Mutating a minibinder against the chromosome-partitioning ATPase Soj

The surface of Soj covered by this binder spans two helical patches and their neighbouring loops, with exposed phenylalanines among polar and charged side chains. The 94-residue minibinder meets it mainly through its second and third helices.

Target sequence: MKVLAILSQKGGVGKTTLATCLAVAAEQAGKEAAIIDLDPQATASFWKDVRQLDTPAVASIQPVRLAAMLKACADAGTDLVVIDGAAVARDVAYEAARHADFILVPTKTAVFDTMSMTHTLDVVRQLDRDFAVVLTFVPPQGQETGDAMKAVEELGAAVCPVTIGNRKAFFRAQAAGQAVQEFEPNGPAAAEIKRLYEYTAIRLYDEVEAA

Starting binder sequence: GREERLRLAEELVRRIEALDPRESMFEIAHEVKALLYRFFREVSDGDEAADAERRRLIVEAVSEIADLLDSGEASLEAYRRVVARAARRAAEVR

A model of the two together, with the target as the first chain:
């Protein structure tokens, strides 16, 4: 069983969007996936309540129960657990990160704030965890994306070459209880998720998704 | 009960009013969606029929917010009006 954690400094950066889309992408690749939501405001649980399909499984839990839930997932034959983590509190970020095989850190490009990332980066570096920053809600035009990538690299942090655009398809898919690649399988948002999953799968499994 | 659910609906509207107006309407829409989902969890009482209707009203509100984004009519005030109506209706279910 592999564990992917999605840790963010702020709300509104696409944490739950990535968690749901990547869990579904893993299932489309033939893996059994589950989502563990550590935020009590649990948007992943609402997404599951609206969803017309039984999978992936979604559970909202307190961080103290994370180790027991991961064991239950492993005993049930889960191949991938996606932790939808709250990075606001250091202890919650630490608990998610210490169980993770790979960590995605979503951040917006509109106003790149190195101080808002410092908390999460400190935790992942302290634990010597494999991680990458992923730029989310990227505007369609401008230099903000390139500037943000340079700033992340100057911090000595790995940056994912895949960006996630500010695409309404993500918002509409979430409202329908779908991953964006289920909602609009041939759209640009689905293509971004496919590439992000391929990048993530290499870091988790040392494999490349077949086209 | 219903009275507590109505207080939670008013609190949700206040949380919308407190959102940062310097953010784009796309970013604010995601925050509004998250607050609506939190509100559902706060007002859910375990009655399957009531919770199904509350969920339907929340999904409808999120769809209306998406329509405002598509039409270019999105604003914090437009979101607030959509949310206030949906939250009151969801609070009054049952």
């Amino acid at each position: 069983m592999k564990v992917l954690a999605i840790l963010s400094q702020k709300g509104g950066v696409g944490k739950t969007t990535l968690a749901t889309c990547l869990a579904v992408a893993a299932e489309q690749a033939g893996k059994e996936a589950a989502i563990i939501d550590l935020d009590p405001q649990a948007t992943a649980s609402f997404w599951k309540d609206v969803r017309q399909l039984d999978t992936p499984a979604v559970a909202s839990i307190q961080p103290v129960r994370l180790a027991a839930m991961l064991k239950a997932c492993a005993d049930a034959g889960t191949d991938l657990v996606v932790i939808d983590g709250a990075a606001v509190a250091r202890d919650v970020a630490y608990e998610a990160a210490r169980h993770a095989d790979f960590i995605l850190v979503p951040t917006k490009t509109a106003v790149f704030d190195t101080m808002s990332m410092t908390h999460t980066l400190d935790v992942v570096r302290q634990l010597d965890r494999d991680f990458a920053v992923v730029l989310t809600f990227v505007p369609p035009q401008g230099q903000e994306t390139g500037d943000a990538m340079k700033a992340v690299e100057e911090l000595g942090a790995a940056v994912c070459p895949v960006t996630i655009g500010n695409r309404k398809a993500f918002f509409r898919a979430q409202a329908a209880g779908q991953a964006v690649q289920e909602f609009e399988p041939n759209g640009p948002a689905a293509a971004e998720i496919k590439r992000l999953y391929e990048y993530t799968a290499i870091r988790l499994y040392d494999e490349v998704e077949a086209a | 009960g219903r009275e507590e659910r109505l207080r939670l609906a008013e609190e949700l509207v206040r949380r919308i009013e407190a959102l940062d107006p310097r953010e784009s309407m796309f970013e604010i829409a995601h925050e509004v969606k998250a607050l609506l989902y939190r509100f559902f969890r706060e007002v859910s009482d375990g009655d399957e029929a009531a919770d199904a209707e509350r969920r339907r009203l929340i999904v409808e509100a999120v769809s209306e917010i998406a329509d405002l984004l598509d039409s270019g009519e999105a604003s914090l005030e437009a979101y607030r009006r959509v949310v206030a109506r949906a939250a009151r209706r969801a609070a009054e279910v049952r």

All structures and changes in binding described here are computed, not measured. Each trial mutates the baseline, meaning the best design so far. Target residues are marked as Soj's, and all others belong to the binder.

1. Problem: What does His30→Arg/Leu69→Ser do to the starting design? Solution: Predicted binding is reduced. On helix 2, Arg30 keeps histidine's contacts with Soj Phe137 and Phe171 and adds a hydrogen bond to Soj Asn166. On helix 3, Ser69 retains the backbone hydrogen bond to Soj Lys168 but loses leucine's packing, and Glu23 loses its salt bridge to Soj Lys108. These losses may outweigh the new bond.

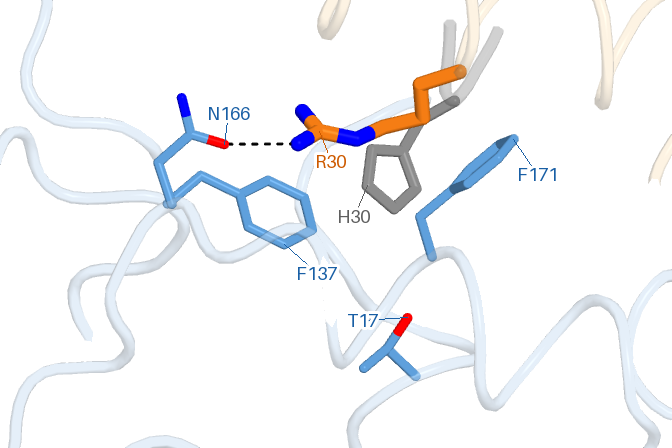
His30→Arg beside Soj Phe137, Asn166 and Phe171, with the old side chain gray, the new one orange and target residues blue. Throughout, dashed lines are the polar contacts of just the one model drawn; the text counts only contacts that most of the models share.

2. Problem: How does Lys33→Ile/Leu69→Asp fare? Solution: It ranks about the same, so the baseline stays. Ile33 rests against Soj Phe171 as lysine does, while Asp69 only grazes Soj Lys168. Soj Phe171 loses Ala29 and Val62 as partners but gains Phe26, suggesting a redistribution of packing that roughly balances out.

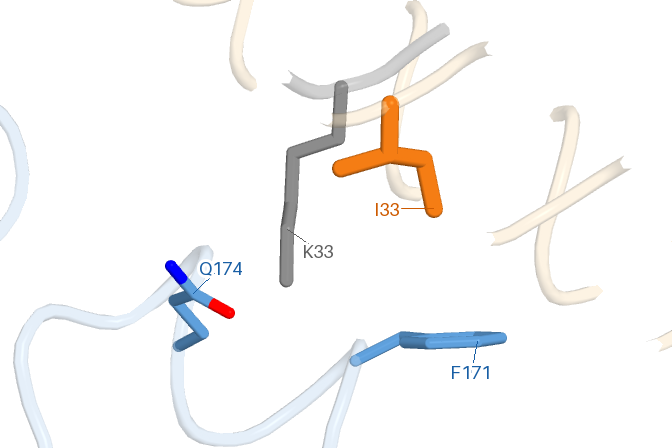
Lys33→Ile with Soj Phe171 and Gln174.

3. Problem: What follows from Ala66→Arg/Ala74→Asp? Solution: The design ranks far worse and cannot be placed reliably on Soj. In the baseline, Ala66 sits against Soj Phe171 and Arg172, whereas loop residue Ala74 has no lasting contact. A long, positive side chain at 66 could crowd the site and repel Soj Arg172, though the mutations are not tested separately.

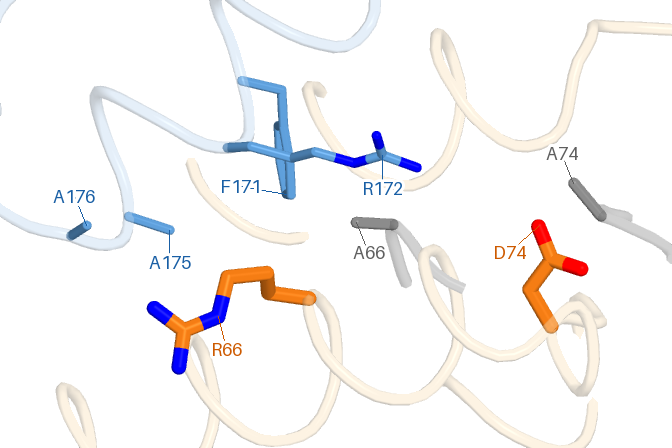
Ala66→Arg/Ala74→Asp with Soj Phe171, Arg172, Ala175 and Ala176.

4. Problem: Where does Tyr37→Phe/Asp70→Asn rank? Solution: It ranks worse than the baseline. Phe37 preserves the packing of helix 2 against Soj Thr43 and Phe46. Neutral Asn70, however, cannot make aspartate's salt bridges to Soj Lys168 and Arg172, so the missing charge is the likelier cause.

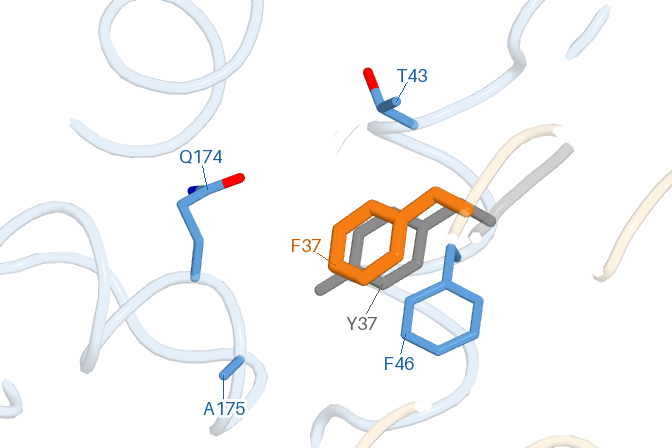
Tyr37→Phe near Soj Thr43 and Phe46.

5. Problem: What is the effect of Phe40→Val/Asp70→Ile? Solution: Predicted binding is greatly reduced, and no dependable arrangement of the complex emerges. The mutations remove an aromatic ring that meets Soj Phe46 and a carboxylate that pairs with Soj Lys168 and Arg172. Giving up contacts on both patches at once may be too costly.

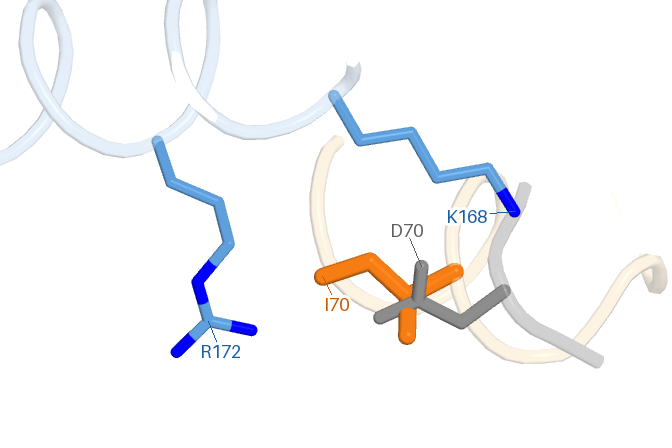
Asp70→Ile beside Soj Lys168 and Arg172.

6. Problem: How does Ala29→Phe/Ala34→Met compare with the baseline? Solution: It ranks far worse, with the binder's placement uncertain. In the baseline, Ala29 lies against Soj Phe171 and Ala34 just brushes Soj Thr43. Larger side chains may prevent helix 2 from seating, but neither can be singled out.

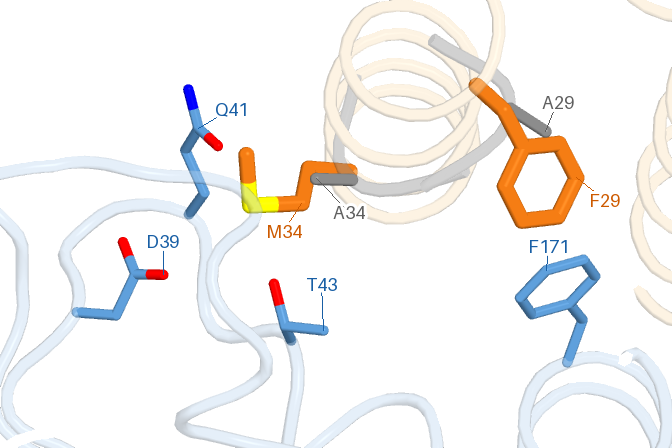
Ala29→Phe/Ala34→Met with Soj Asp39, Gln41, Thr43 and Phe171.

7. Problem: What does Ala66→Ile do alone? Solution: The modelled interface deteriorates. Ile66 still contacts Soj Phe171 and Arg172, but Val62 parts from Soj Ala175 and Asp67 loses its salt bridge to Soj Arg172. The branched side chain appears to take up room its neighbours need.

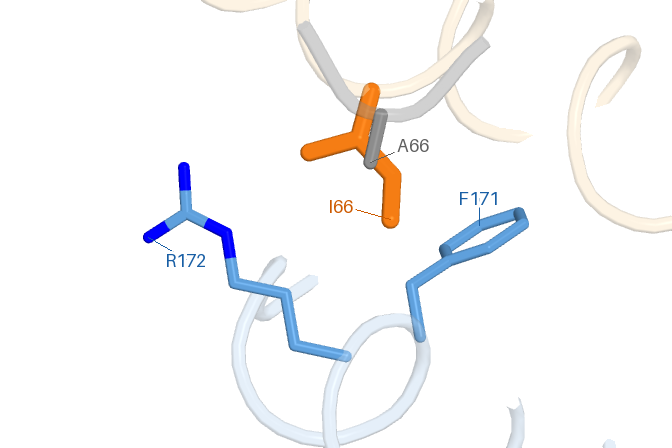
Ala66→Ile beside Soj Phe171 and Arg172.

8. Problem: What happens with Ala18→Gly? Solution: Predicted binding is essentially unchanged, and the mutation is not kept. Neither residue at this helix 1 position makes sustained contact with Soj, which probably explains the result. Elsewhere, Glu27 loses its packing against Soj Lys108 at no evident cost.

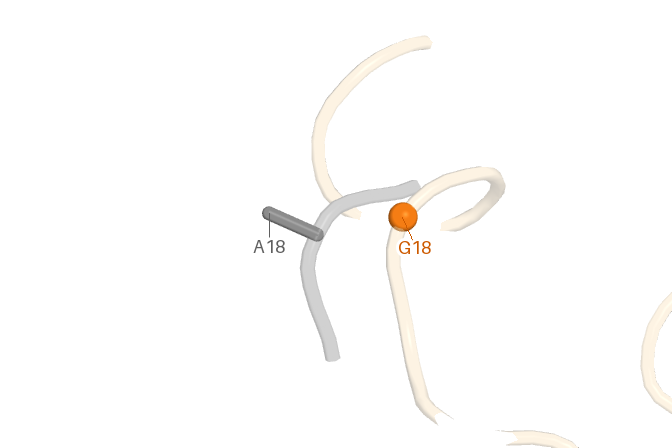
Ala18→Gly, with no Soj residue near enough to draw.

9. Problem: How does the design respond to Val59→Met/Asp70→Gln? Solution: It ranks worse. Met59 on helix 3 reaches the same partners as valine, Soj Phe46 and Val50. Gln70 touches and hydrogen-bonds to Soj Arg172 but gives up aspartate's salt bridges, and the Glu23 bridge to Soj Lys108 also goes. A neutral amide seems an incomplete substitute for the acid, although methionine may contribute.

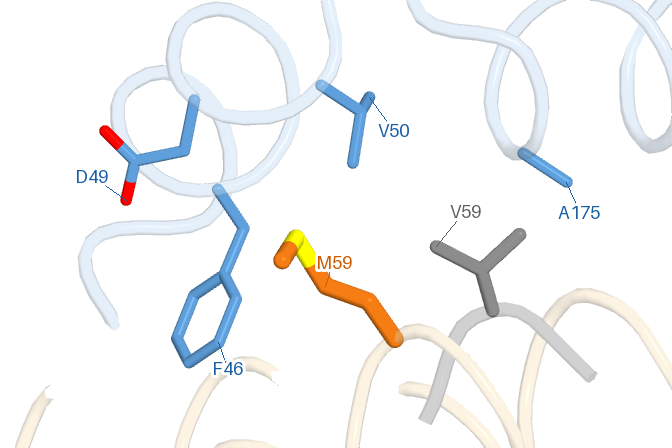
Val59→Met among Soj Phe46, Asp49, Val50 and Ala175.

10. Problem: What comes of Val62→Ile/Asp67→Gln? Solution: Predicted binding is reduced, leaving the starting design as the baseline. Ile62 maintains valine's contacts with Soj Phe171 and Ala175, whereas Gln67 loses the salt bridge to Soj Arg172 and finds no stable replacement. Lost charge pairing is a plausible cause, but extra bulk at 62 cannot be excluded.

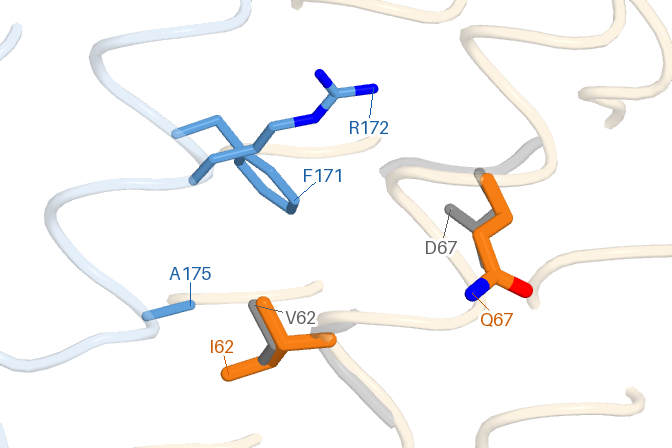
Val62→Ile/Asp67→Gln with Soj Phe171, Arg172 and Ala175.

11. Problem: How does His30→Phe/Tyr37→Ile fare? Solution: The modelled interface improves greatly, and this becomes the baseline. Phe30 keeps Soj Phe137 and Phe171 as partners and also reaches Soj Phe170, while Ile37 covers Soj Thr43 and Phe46 as tyrosine does. Leu69 gains contact with Soj Phe171. A nonpolar ring plausibly suits this aromatic cluster better than polar histidine, though the credit belongs to the pair. The gain comes despite lost salt bridges from Arg55 to Soj Asp49 and from Asp70 to Soj Lys168.

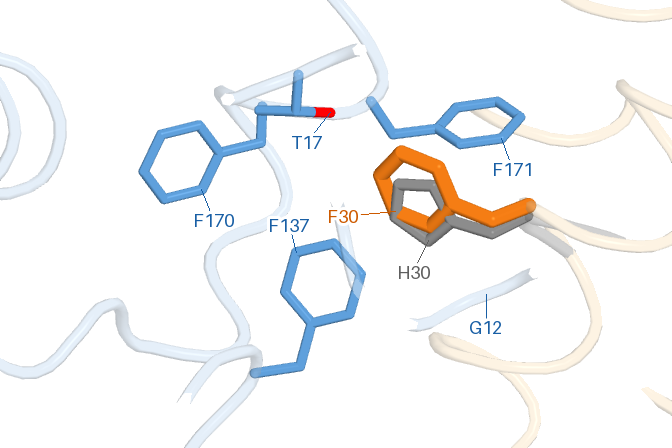
His30→Phe among Soj Phe137, Phe170 and Phe171.

12. Problem: What is the effect of Val59→Ala/Ala66→Gly? Solution: Predicted binding is improved, and both mutations carry forward. Ala59 still meets Soj Phe46, Gly66 only skims Soj Phe171 and Arg172 where alanine packs, and Arg55 regains its salt bridge to Soj Asp49. Smaller residues may let helix 3 settle more comfortably, even though glycine generally destabilizes helices.

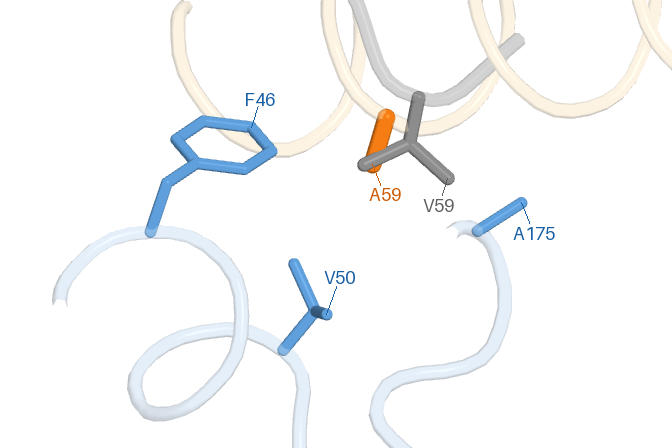
Val59→Ala near Soj Phe46, Val50 and Ala175.

13. Problem: Where does Arg41→Ala/Leu69→Val rank? Solution: It ranks far worse. Alanine removes the hydrogen bond from Arg41, on helix 2, to the backbone of Soj Ala42, along with its salt bridge to Soj Asp49. Val69 touches Soj Lys168 but lacks leucine's backbone hydrogen bond to it and the contact with Soj Phe171. Either set of losses could matter.

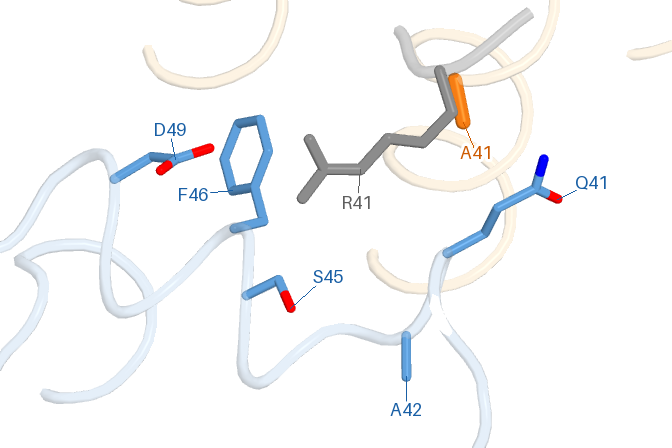
Arg41→Ala with Soj Gln41, Ala42 and Asp49.

14. Problem: What does Phe26→Ile do? Solution: The design ranks better and becomes the baseline. On helix 2, Ile26 stays against Soj Asn166, Arg167 and Lys168 but leaves Soj Phe137, which Glu27 now contacts. Ser24 gains a hydrogen bond to Soj Asn166, and Leu69 trades its backbone hydrogen bond to Soj Lys168 for packing. The smaller side chain may help its neighbours fit against the Soj loops.

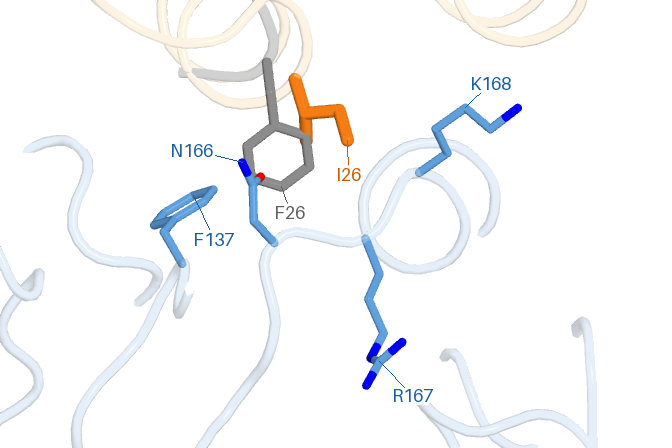
Phe26→Ile beside Soj Phe137, Asn166, Arg167 and Lys168.

15. Problem: What follows from Ala29→Lys/Ile37→His? Solution: Predicted binding is sharply reduced, with no trustworthy model of the complex. In the baseline, Ala29 faces Soj Phe171 and Ile37 faces Soj Thr43 and Phe46. A long, charged lysine and a polar histidine probably suit these largely nonpolar contacts poorly, though their shares are unknown.

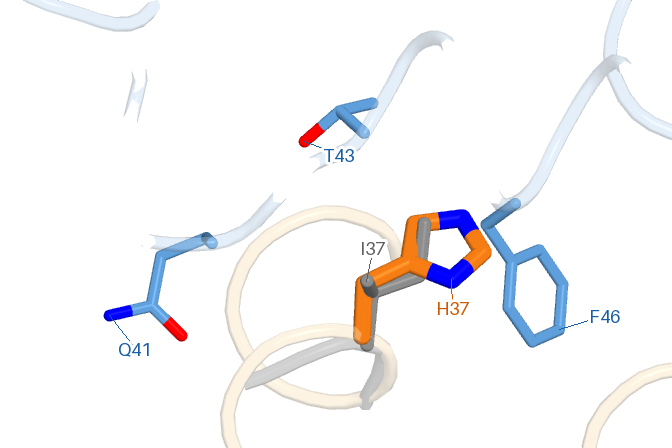
Ile37→His laid onto the baseline's pose, with Soj Gln41, Thr43 and Phe46.

16. Problem: How does Glu27→Trp compare with the baseline? Solution: It ranks about level and is not retained. Trp27 keeps contact with Soj Phe137, replaces the salt bridge to Soj Lys108 with packing, and hydrogen-bonds to the backbone of Soj Gly12. The new interactions seem to compensate for the lost charge pair.

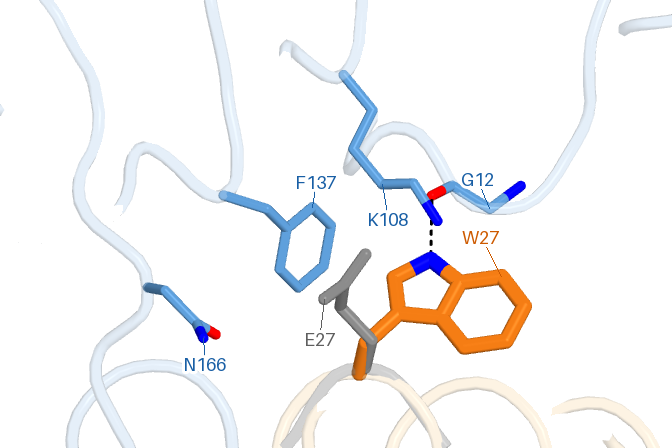
Glu27→Trp with Soj Gly12, Lys108, Phe137 and Asn166.

17. Problem: What happens with Ile65→Met? Solution: Predicted binding is about unchanged, so isoleucine stays. Both side chains reach from helix 3 to Soj Phe171, suggesting that either hydrophobic shape serves here.

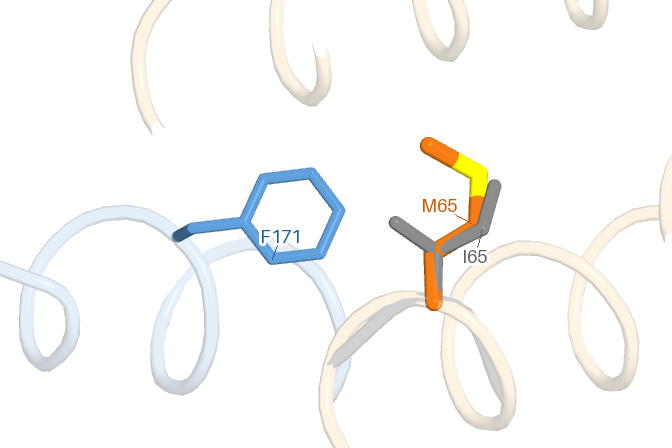
Ile65→Met beside Soj Phe171.

The best design overall comes from trial 14 and carries Phe26→Ile/His30→Phe/Tyr37→Ile/Val59→Ala/Ala66→Gly. It ranks far better than the start, and its interface is predicted with confidence.

Final binder sequence: GREERLRLAEELVRRIEALDPRESMIEIAFEVKALLIRFFREVSDGDEAADAERRRLIAEAVSEIGDLLDSGEASLEAYRRVVARAARRAAEVR

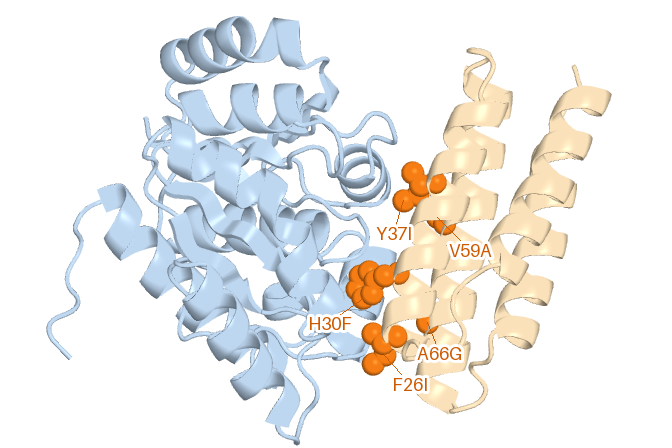
The final complex, with Soj pale blue, the binder pale orange and side chains that differ from the start as orange spheres.

The predictions favor a binder that covers Soj's phenylalanines with closely fitted nonpolar side chains. Phe30 meets Soj Phe137, Phe170 and Phe171, with Ala29, Lys33, Val62, Ile65 and Leu69 also surrounding that last ring. Ile37, Phe40, Ile58 and Ala59 cover Soj Phe46. Isoleucine is preferred to phenylalanine at 26 and a small residue to a bulky one at 66, while the preferences at 30, 37 and 59 rest on paired mutations. Positions 27 and 65 tolerate the alternatives tried.

Around this core, the predictions favor complementary charges: Asp67 and Asp70 facing the patch formed by Soj Lys168 and Arg172, and Arg41 and Arg55 near Soj Ala42 and Asp49. They argue against bulk at 66 and, less directly, against enlarging Ala29, neutralizing either aspartate or shortening Arg41 and Leu69 together.